Scientist: The target is a JAB domain-containing protein from Planctomycetota.

Target sequence: MSDSSTEHDAARPSGDQREWCWVLVGSRRGRVWYMRRLRRSVGRATNVEFDGLSVLEREERRGDVVGFFHTHPSSPAAPSQRDVDTMRAWVSAFGKPLLCVIEGVDGLAGYRFDDDRSKGVRLPLVEKFPRGVVIGVEDDAR

Starting binder: MSVEEERRRVYDEGLRVARDPGATDEEKEAIAEKMADLIPPPDEVKDDPEAEEEYRRVLRKRIRLLLKFGLFSSR

The two are predicted to dock like this:
């Protein structure tokens, strides 16, 4: 199955169960997170095109990695246990909170992972700016 | 060999090690050192040898964590 973005919507077979993922870049200002997907940075989640070294290099040079976006093509927008384990490891490696944003069958949802024991705190996603920017606003514990 | 070709070769070796359930900690440490050499230090430390060495130490540690947890692959 092709992983080309030019074939993503028009030529994919019915029932494609593959997840797609991207790096999120942006900033946190107080309780507000600004983020956008870094152009197709990692490709399909079920494929080995995820380039962790490039993610590290981006963070070391710019400090603007804020998290990861991926899709659940046949499940809700909630982090699986594998997602939780993965996010805990990234937070440990980066030494800072990171976001997990998921597009599932029931829409888009955001979660903040603060440390290596986090289960993901819901991060309400308030709106998109033009050009694909997403805003998340930390709320009281829900 | 060009810088880009060496970067690709080292990254591909890192992926192989990260995916190999039989890979030892020693193998992971060795490839983490090579992978750290691929990331240039930020401008803030380039003229300060002690800061540059601390940067590289932290970077090697981060890479070892990514290899240990298989974070170069999302499966």
């Amino acid at each position: 199955m092709s992983d080309s973005s030019t074939e993503h919507d028009a030529a994919r077979p019915s029932g494609d169960q593959r997840e797609w993922c991207w790096v999120l870049v942006g900033s946190r200002r107080g309780r507000v997170w600004y983020m956008r997907r870094l152009r197709r940075s990692v490709g399909r989640a079920t494929n080995v095109e995820f380039d962790g070294l490039s993610v590290l290099e981006r963070e070391e040079r710019r400090g603007d990695v804020v998290g990861f976006f991926h899709t659940h093509p046949s499940s809700p927008a909630a982090p699986s246990q594998r997602d939780v384990d993965t996010m805990r490891a990234w937070v440990s490696a980066f030494g800072k909170p990171l976001l997990c944003v998921i597009e599932g069958v029931d829409g888009l949802a955001g979660y903040r992972f603060d440390d290596d024991r986090s289960k993901g705190v819901r991060l309400p996603l308030v709106e998109k700016f033009p050009r694909g920017v997403v805003i998340g606003v930390e709320d009281d514990a829900r | 060999m060009s810088v880009e070709e060496e970067r690709r070769r080292v990254y591909d070796e890192g992926l192989r090690v990260a995916r190999d359930p039989g890979a030892t900690d020693e193998e992971k440490e060795a490839i983490a050192e090579k992978m750290a050499d691929l990331i240039p230090p930020p401008d803030e430390v380039k003229d300060d040898p002690e800061a540059e060495e601390e940067y590289r130490r932290v970077l090697r540690k981060r890479i070892r964590l990514l290899l240990k947890f298989g974070l170069f692959s999302s499966r």

Colleague: Every structure and binding outcome here is a computer prediction, not a measurement.

Scientist: What would you expect R62L+F69M to do to the binder's hold on the target?

Colleague: Probably weaken it, so we keep the starting sequence as the working design. Arg62, in the binder's third helix, forms a salt bridge with target Glu60 and hydrogen-bonds to the target backbone at Ala93 and Phe94. Nearby Phe69 rests on target Ala89. Leucine cannot supply those polar bonds, but the variant has no reliable pose, and either substitution could be responsible.

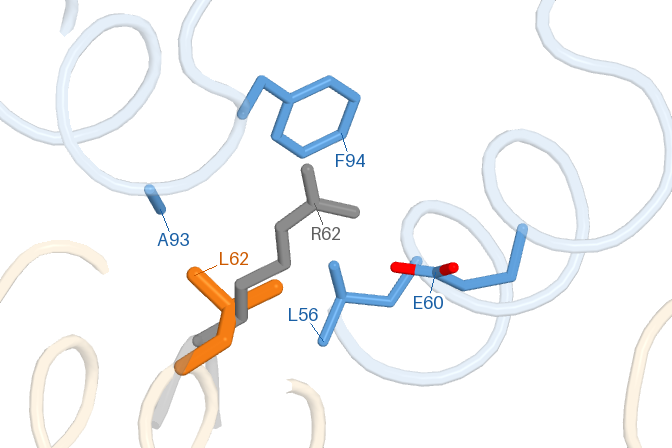
R62L near target Leu56, Glu60, Ala93 and Phe94, overlaid on the earlier pose, with the old side chain gray, the new one orange and target residues blue. In every panel, a dashed line is a polar contact in that particular model; the text counts only contacts that most of the models share.

Scientist: How does I39N bind compared with the working design?

Colleague: More weakly, by prediction, and it is dropped. Ile39, in a binder loop, lies against target Leu53 and Glu57. With asparagine the docking becomes uncertain, perhaps because a polar amide is a poor partner for that leucine.

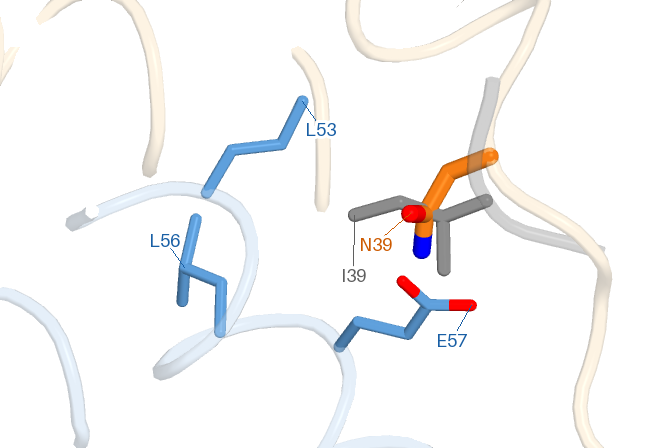
I39N overlaid on the earlier pose, with target Leu53, Leu56 and Glu57.

Scientist: Is Y55F+S74G an upgrade or a downgrade?

Colleague: A predicted sideways move, so neither is kept. Without its hydroxyl, the ring at 55 in the third helix goes from grazing target Glu60 to packing against it. In the binder's tail, Ser74's backbone hydrogen bond to target Arg82 disappears, and glycine only brushes target Glu49. The effects may cancel, or both be small.

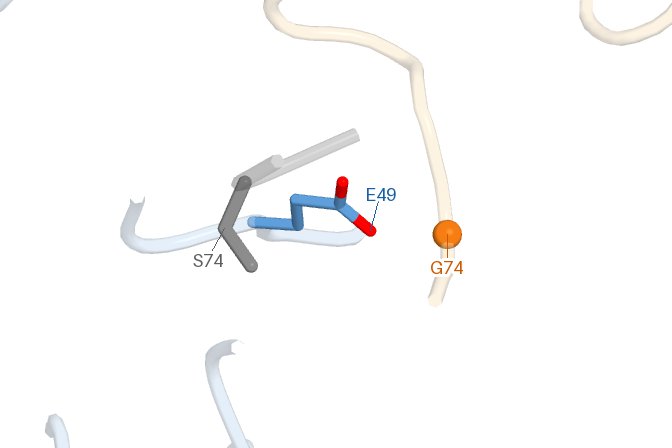
S74G near target Glu49, with the old binder overlaid on the new pose.

Scientist: What should L66Y do to binding?

Colleague: Probably weaken it, and Leu66 stays. From the third helix, it nestles among target Leu56, Trp90 and Ala93. Tyrosine leaves no convincing pose and may be too large and polar for that hydrophobic patch.

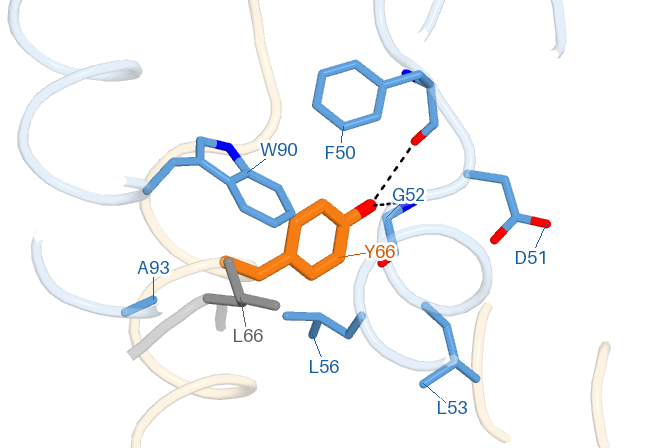
L66Y with target residues including Leu56, Trp90 and Ala93.

Scientist: How does R19K compare?

Colleague: It is predicted to bind much as the working design does, and is not adopted. Neither positive side chain at this first-helix position keeps steady contact with the target.

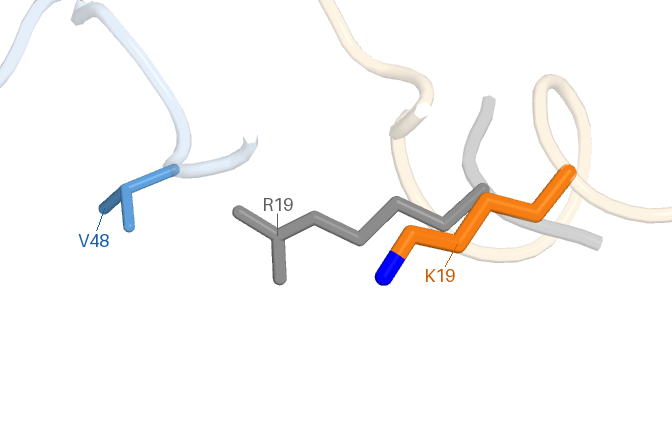
R19K near target Val48.

Scientist: Is Y55F+L71A a step up or down?

Colleague: Up, in the predictions, and it becomes the working design. Phe55 again packs on target Glu60. In the tail, Leu71 touched target Ala89 and Trp90, while alanine keeps only Trp90. Binder Arg7 gains a salt bridge with target Asp51, though Leu59 leaves target Glu60 and Phe72 leaves target Leu53. A smaller residue may let the tail settle differently, but neither substitution appears alone, so the credit belongs to the pair.

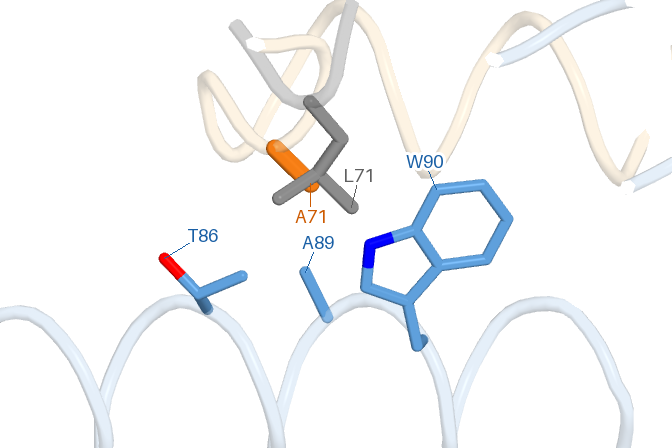
L71A with target Thr86, Ala89 and Trp90.

Scientist: What do you expect from L66I+F72A?

Colleague: Probably much weaker binding, so both are discarded. Leu66 now covers target Leu56, Ala89, Trp90 and Ala93, and Phe72 in the tail lies over target Gly52. The variant finds no dependable placement. Isoleucine's branching close to the backbone may fit poorly, or the missing ring may matter.

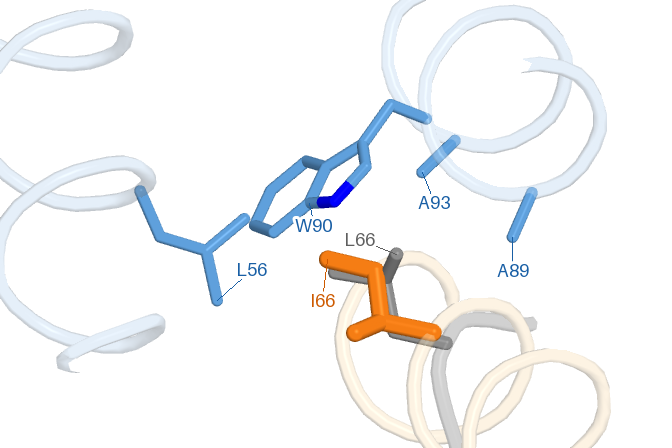
L66I with target Leu56, Ala89, Trp90 and Ala93.

Scientist: How does R62M+F69Y bind by comparison?

Colleague: Far more weakly in the model, with no trustworthy pose, and it is set aside. Methionine has length but cannot replace Arg62's bonds to target Glu60 and Ala93. Tyrosine adds a hydroxyl to the ring that met target Ala89. Both trials removing Arg62 lose ground, but both also change Phe69, so the cause remains open.

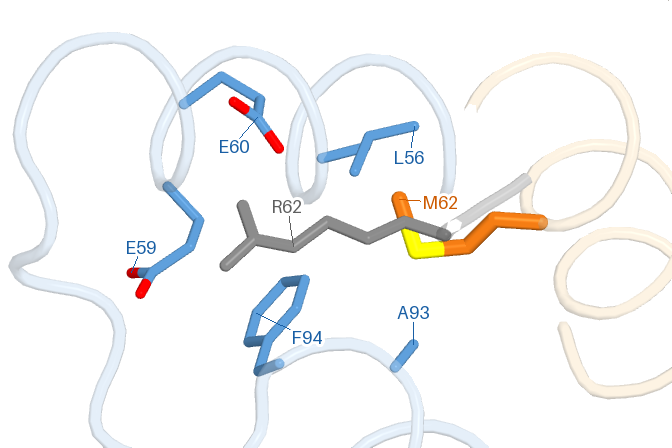
R62M with target Leu56, Glu59, Glu60, Ala93 and Phe94.

Scientist: Is A71W an upgrade or a downgrade?

Colleague: A predicted downgrade, so Ala71 remains. Tryptophan keeps the contact with target Trp90 and adds Gly52. The pose shifts, bringing binder Arg62 onto target Phe94 and binder Ser74 onto target Thr46. The bulky ring may push the binder into a poorer fit despite the added contacts.

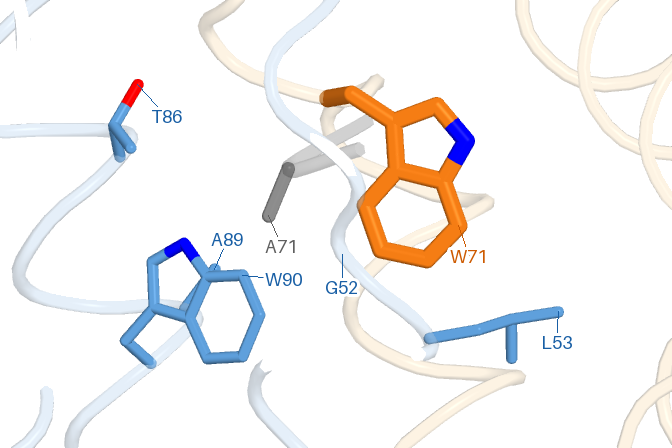
A71W with target Gly52, Leu53, Thr86, Ala89 and Trp90.

Scientist: What would S74F do to binding strength?

Colleague: Probably increase it greatly, and it joins the working design. Ser74 only skimmed target Glu49. Phenylalanine reaches into a pocket lined by target Cys21, Phe50, Phe68, His70, Asp83, Thr86 and Met87, while its backbone hydrogen-bonds to that of target Val48. Burying a ring among aromatic and sulfur-containing side chains likely anchors the tail.

The backbones of binder Phe69 and Gly70 also bond to target Arg82, and binder Arg19 pairs with target Glu49. The gain comes despite Arg7 losing its links to target Ser54 and Glu57, and Ala71 its packing on target Trp90.

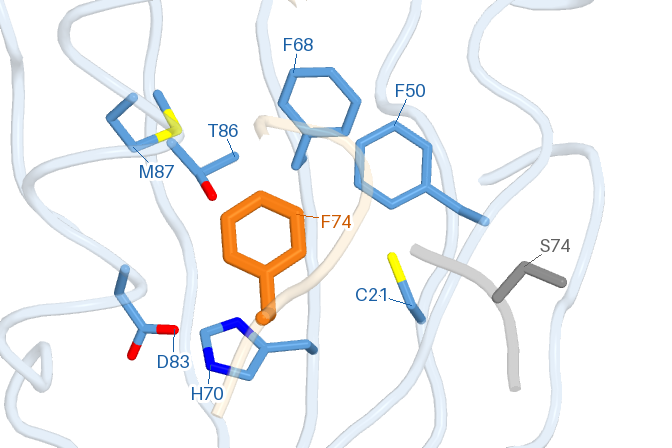
S74F with target Cys21, Phe50, Phe68, His70, Asp83, Thr86 and Met87, the old binder overlaid on the new pose.

Scientist: How does L66D+F72N compare with that design?

Colleague: Its predicted binding is far weaker, with no settled pose, and it is dropped. Aspartate puts a charge where Leu66 met the hydrophobic patch. Asparagine removes a ring that now lies on target Gly52 and Trp90, at a position bonded backbone to backbone with target Phe50. Polar groups probably suit these surfaces poorly, though their effects cannot be separated.

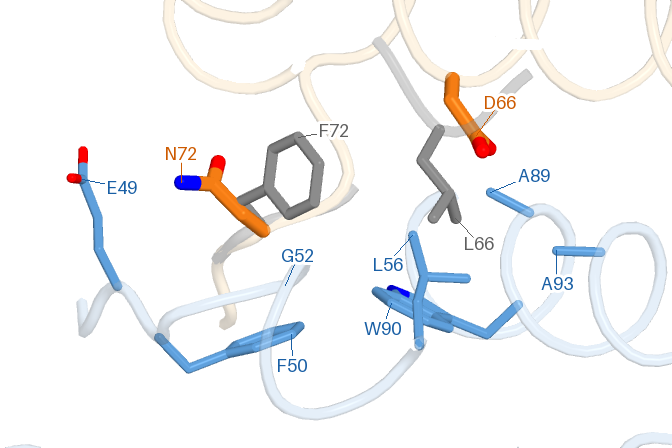
L66D and F72N with target residues including Phe50, Gly52, Leu56 and Trp90.

Scientist: Is F72W+S73F a step up or down?

Colleague: A large predicted step down, so neither stays. Trp72 keeps the backbone bond but trades target Trp90 for Leu53. Phe73 retains serine's contacts with target Glu49 and Thr86 and adds Arg82. Binder Leu65 loses target Ala93. The enlarged tail may unseat the helix, though these modest changes hardly explain the size of the drop.

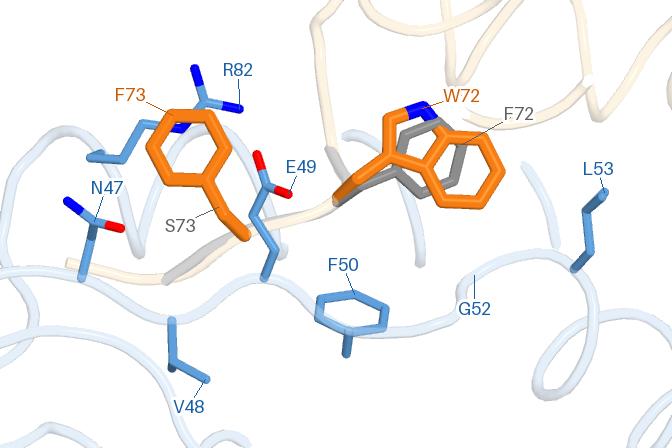
F72W and S73F with target residues including Glu49, Phe50, Gly52, Leu53 and Arg82.

Scientist: What would you expect of S73T?

Colleague: Probably no real change in binding, so serine stays. Threonine preserves the same contacts, hydrogen-bonds to the backbone of target Val48 and touches target Arg82. Binder Ile39 also reaches target Leu56. A small hydroxyl side chain seems tolerated, with no clear benefit from the additions.

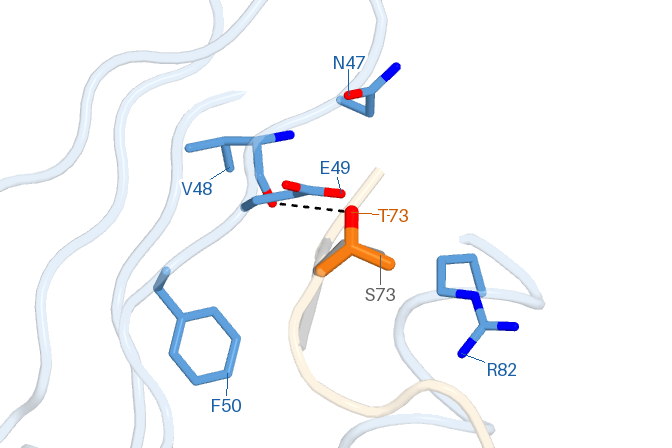
S73T with target Asn47, Val48, Glu49, Phe50 and Arg82.

Scientist: How does L66W+S73Y bind against the working design?

Colleague: Much more weakly, the model suggests, and it is not kept. Trp66 holds target Trp90 and gains Gly52 but gives up Leu56, Ala89 and Ala93. Tyr73 swaps target Glu49 for Thr46 and Arg82. Binder Ile39 gains target Leu53, while Phe69 loses its bond to target Arg82 and Phe72 leaves target Gly52. Either large ring could be disturbing the fit.

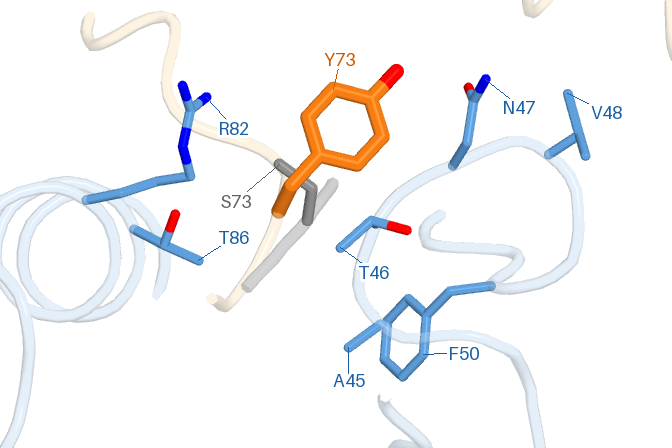
S73Y with target residues including Thr46, Arg82 and Thr86.

Scientist: Is R19E an upgrade or a downgrade?

Colleague: Neither, by prediction, and Arg19 remains. Reversing the charge removes the salt bridge with target Glu49 and leaves no lasting contact. That bridge apparently contributes little, perhaps because water competes for it.

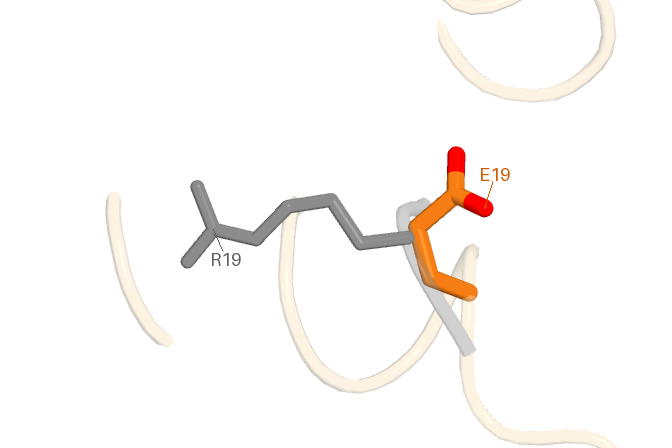
R19E, with the old binder overlaid on the new pose and no target residue close enough to draw.

Scientist: What should F69W+A71M do?

Colleague: Probably weaken binding sharply, so both are left behind. Phe69 packed on target Ala89 and bonded through its backbone to target Arg82, which tryptophan merely grazes. Met71 keeps alanine's packing on target Thr86 and backbone bond to Trp90, adding Asp85 and Ala89. Extra bulk at either position may disturb the turn from helix to tail.

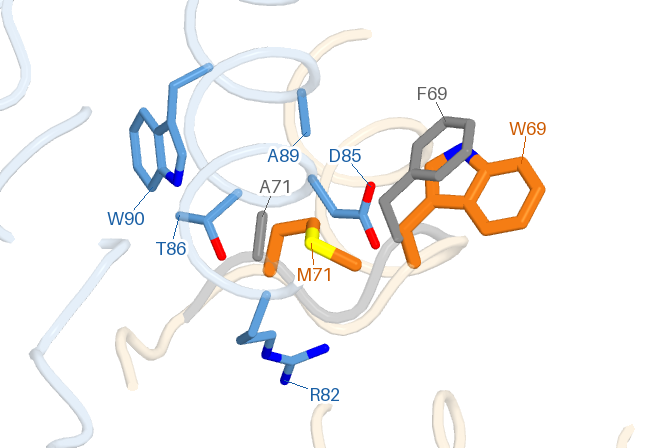
F69W and A71M with target Arg82, Asp85, Thr86, Ala89 and Trp90.

Scientist: How does R19N+F72M compare?

Colleague: Its expected binding is about the same, and it is not carried forward. Asn19 replaces the salt bridge to target Glu49 with a hydrogen bond. Met72 loses target Trp90 but keeps Gly52 and the backbone bond to Phe50, suggesting that a flexible hydrophobic chain can stand in for the ring.

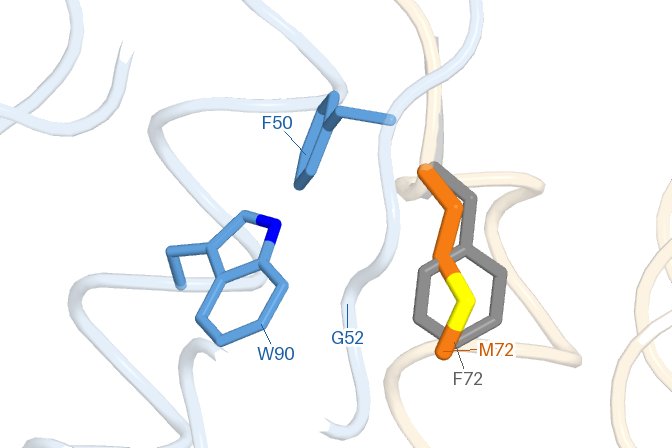
F72M with target Phe50, Gly52 and Trp90.

Scientist: Is Y11N+L59I a step up or down?

Colleague: A predicted step up, and both enter the working design. In the first helix, Tyr11 bonded to the target backbone at Phe50 and Gly52 and packed on Asp51 and Leu53. The shorter asparagine hydrogen-bonds to Asp51 and still touches Leu53. In the third helix, Leu59 barely reached target Leu56, whereas isoleucine packs on target Glu60.

Binder Arg7 regains its salt bridge with target Glu57, Arg19 packs on target Glu49, and Ile39 meets target Leu53. The helices may sit more snugly, but neither substitution can be credited alone.

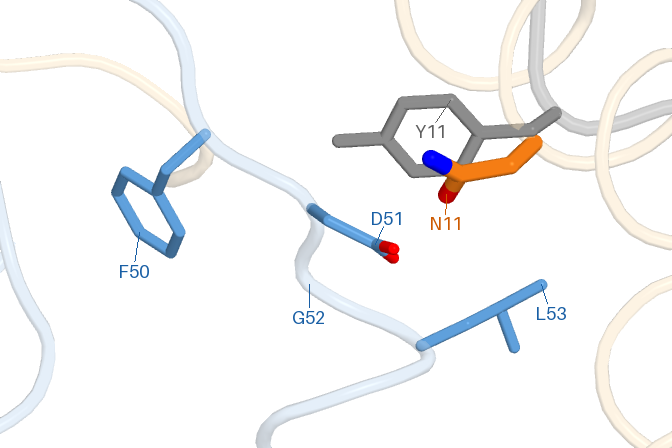
Y11N with target Phe50, Asp51, Gly52 and Leu53.

Scientist: Which design is best overall?

Colleague: The one carrying Y11N+Y55F+L59I+L71A+S74F. It has a confidently modelled interface and is predicted to bind far better than the start.

Final binder: MSVEEERRRVNDEGLRVARDPGATDEEKEAIAEKMADLIPPPDEVKDDPEAEEEFRRVIRKRIRLLLKFGAFSFR

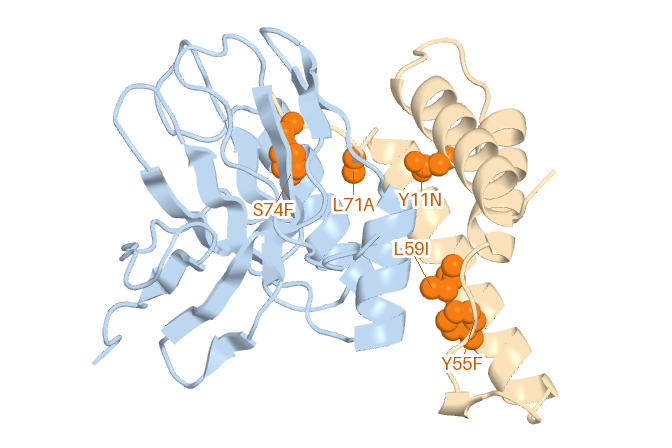
The final complex, with the target pale blue, the binder pale orange and side chains that differ from the start as orange spheres.

Scientist: What does this target want from a binder?

Colleague: The predictions favor phenylalanine at binder position 74, filling the pocket around target Phe50, Phe68 and Met87, with the neighboring tail making backbone hydrogen bonds. They also favor Leu66 against target Leu56 and Trp90, and hydrophobic Ile39 against target Leu53.

Evidence from paired substitutions supports keeping Arg62 opposite target Glu60, phenylalanine at 69, and phenylalanine or methionine at 72. Asn11, Phe55 and Ile59 likewise arrive only in pairs. Small residues suit 71 and 73, while 19 tolerates either charge.

The changes to avoid are polar groups at 39 or 66 and large rings at 66, 71 or 73. Bulk pays off in the predictions where the target has a pocket to receive it.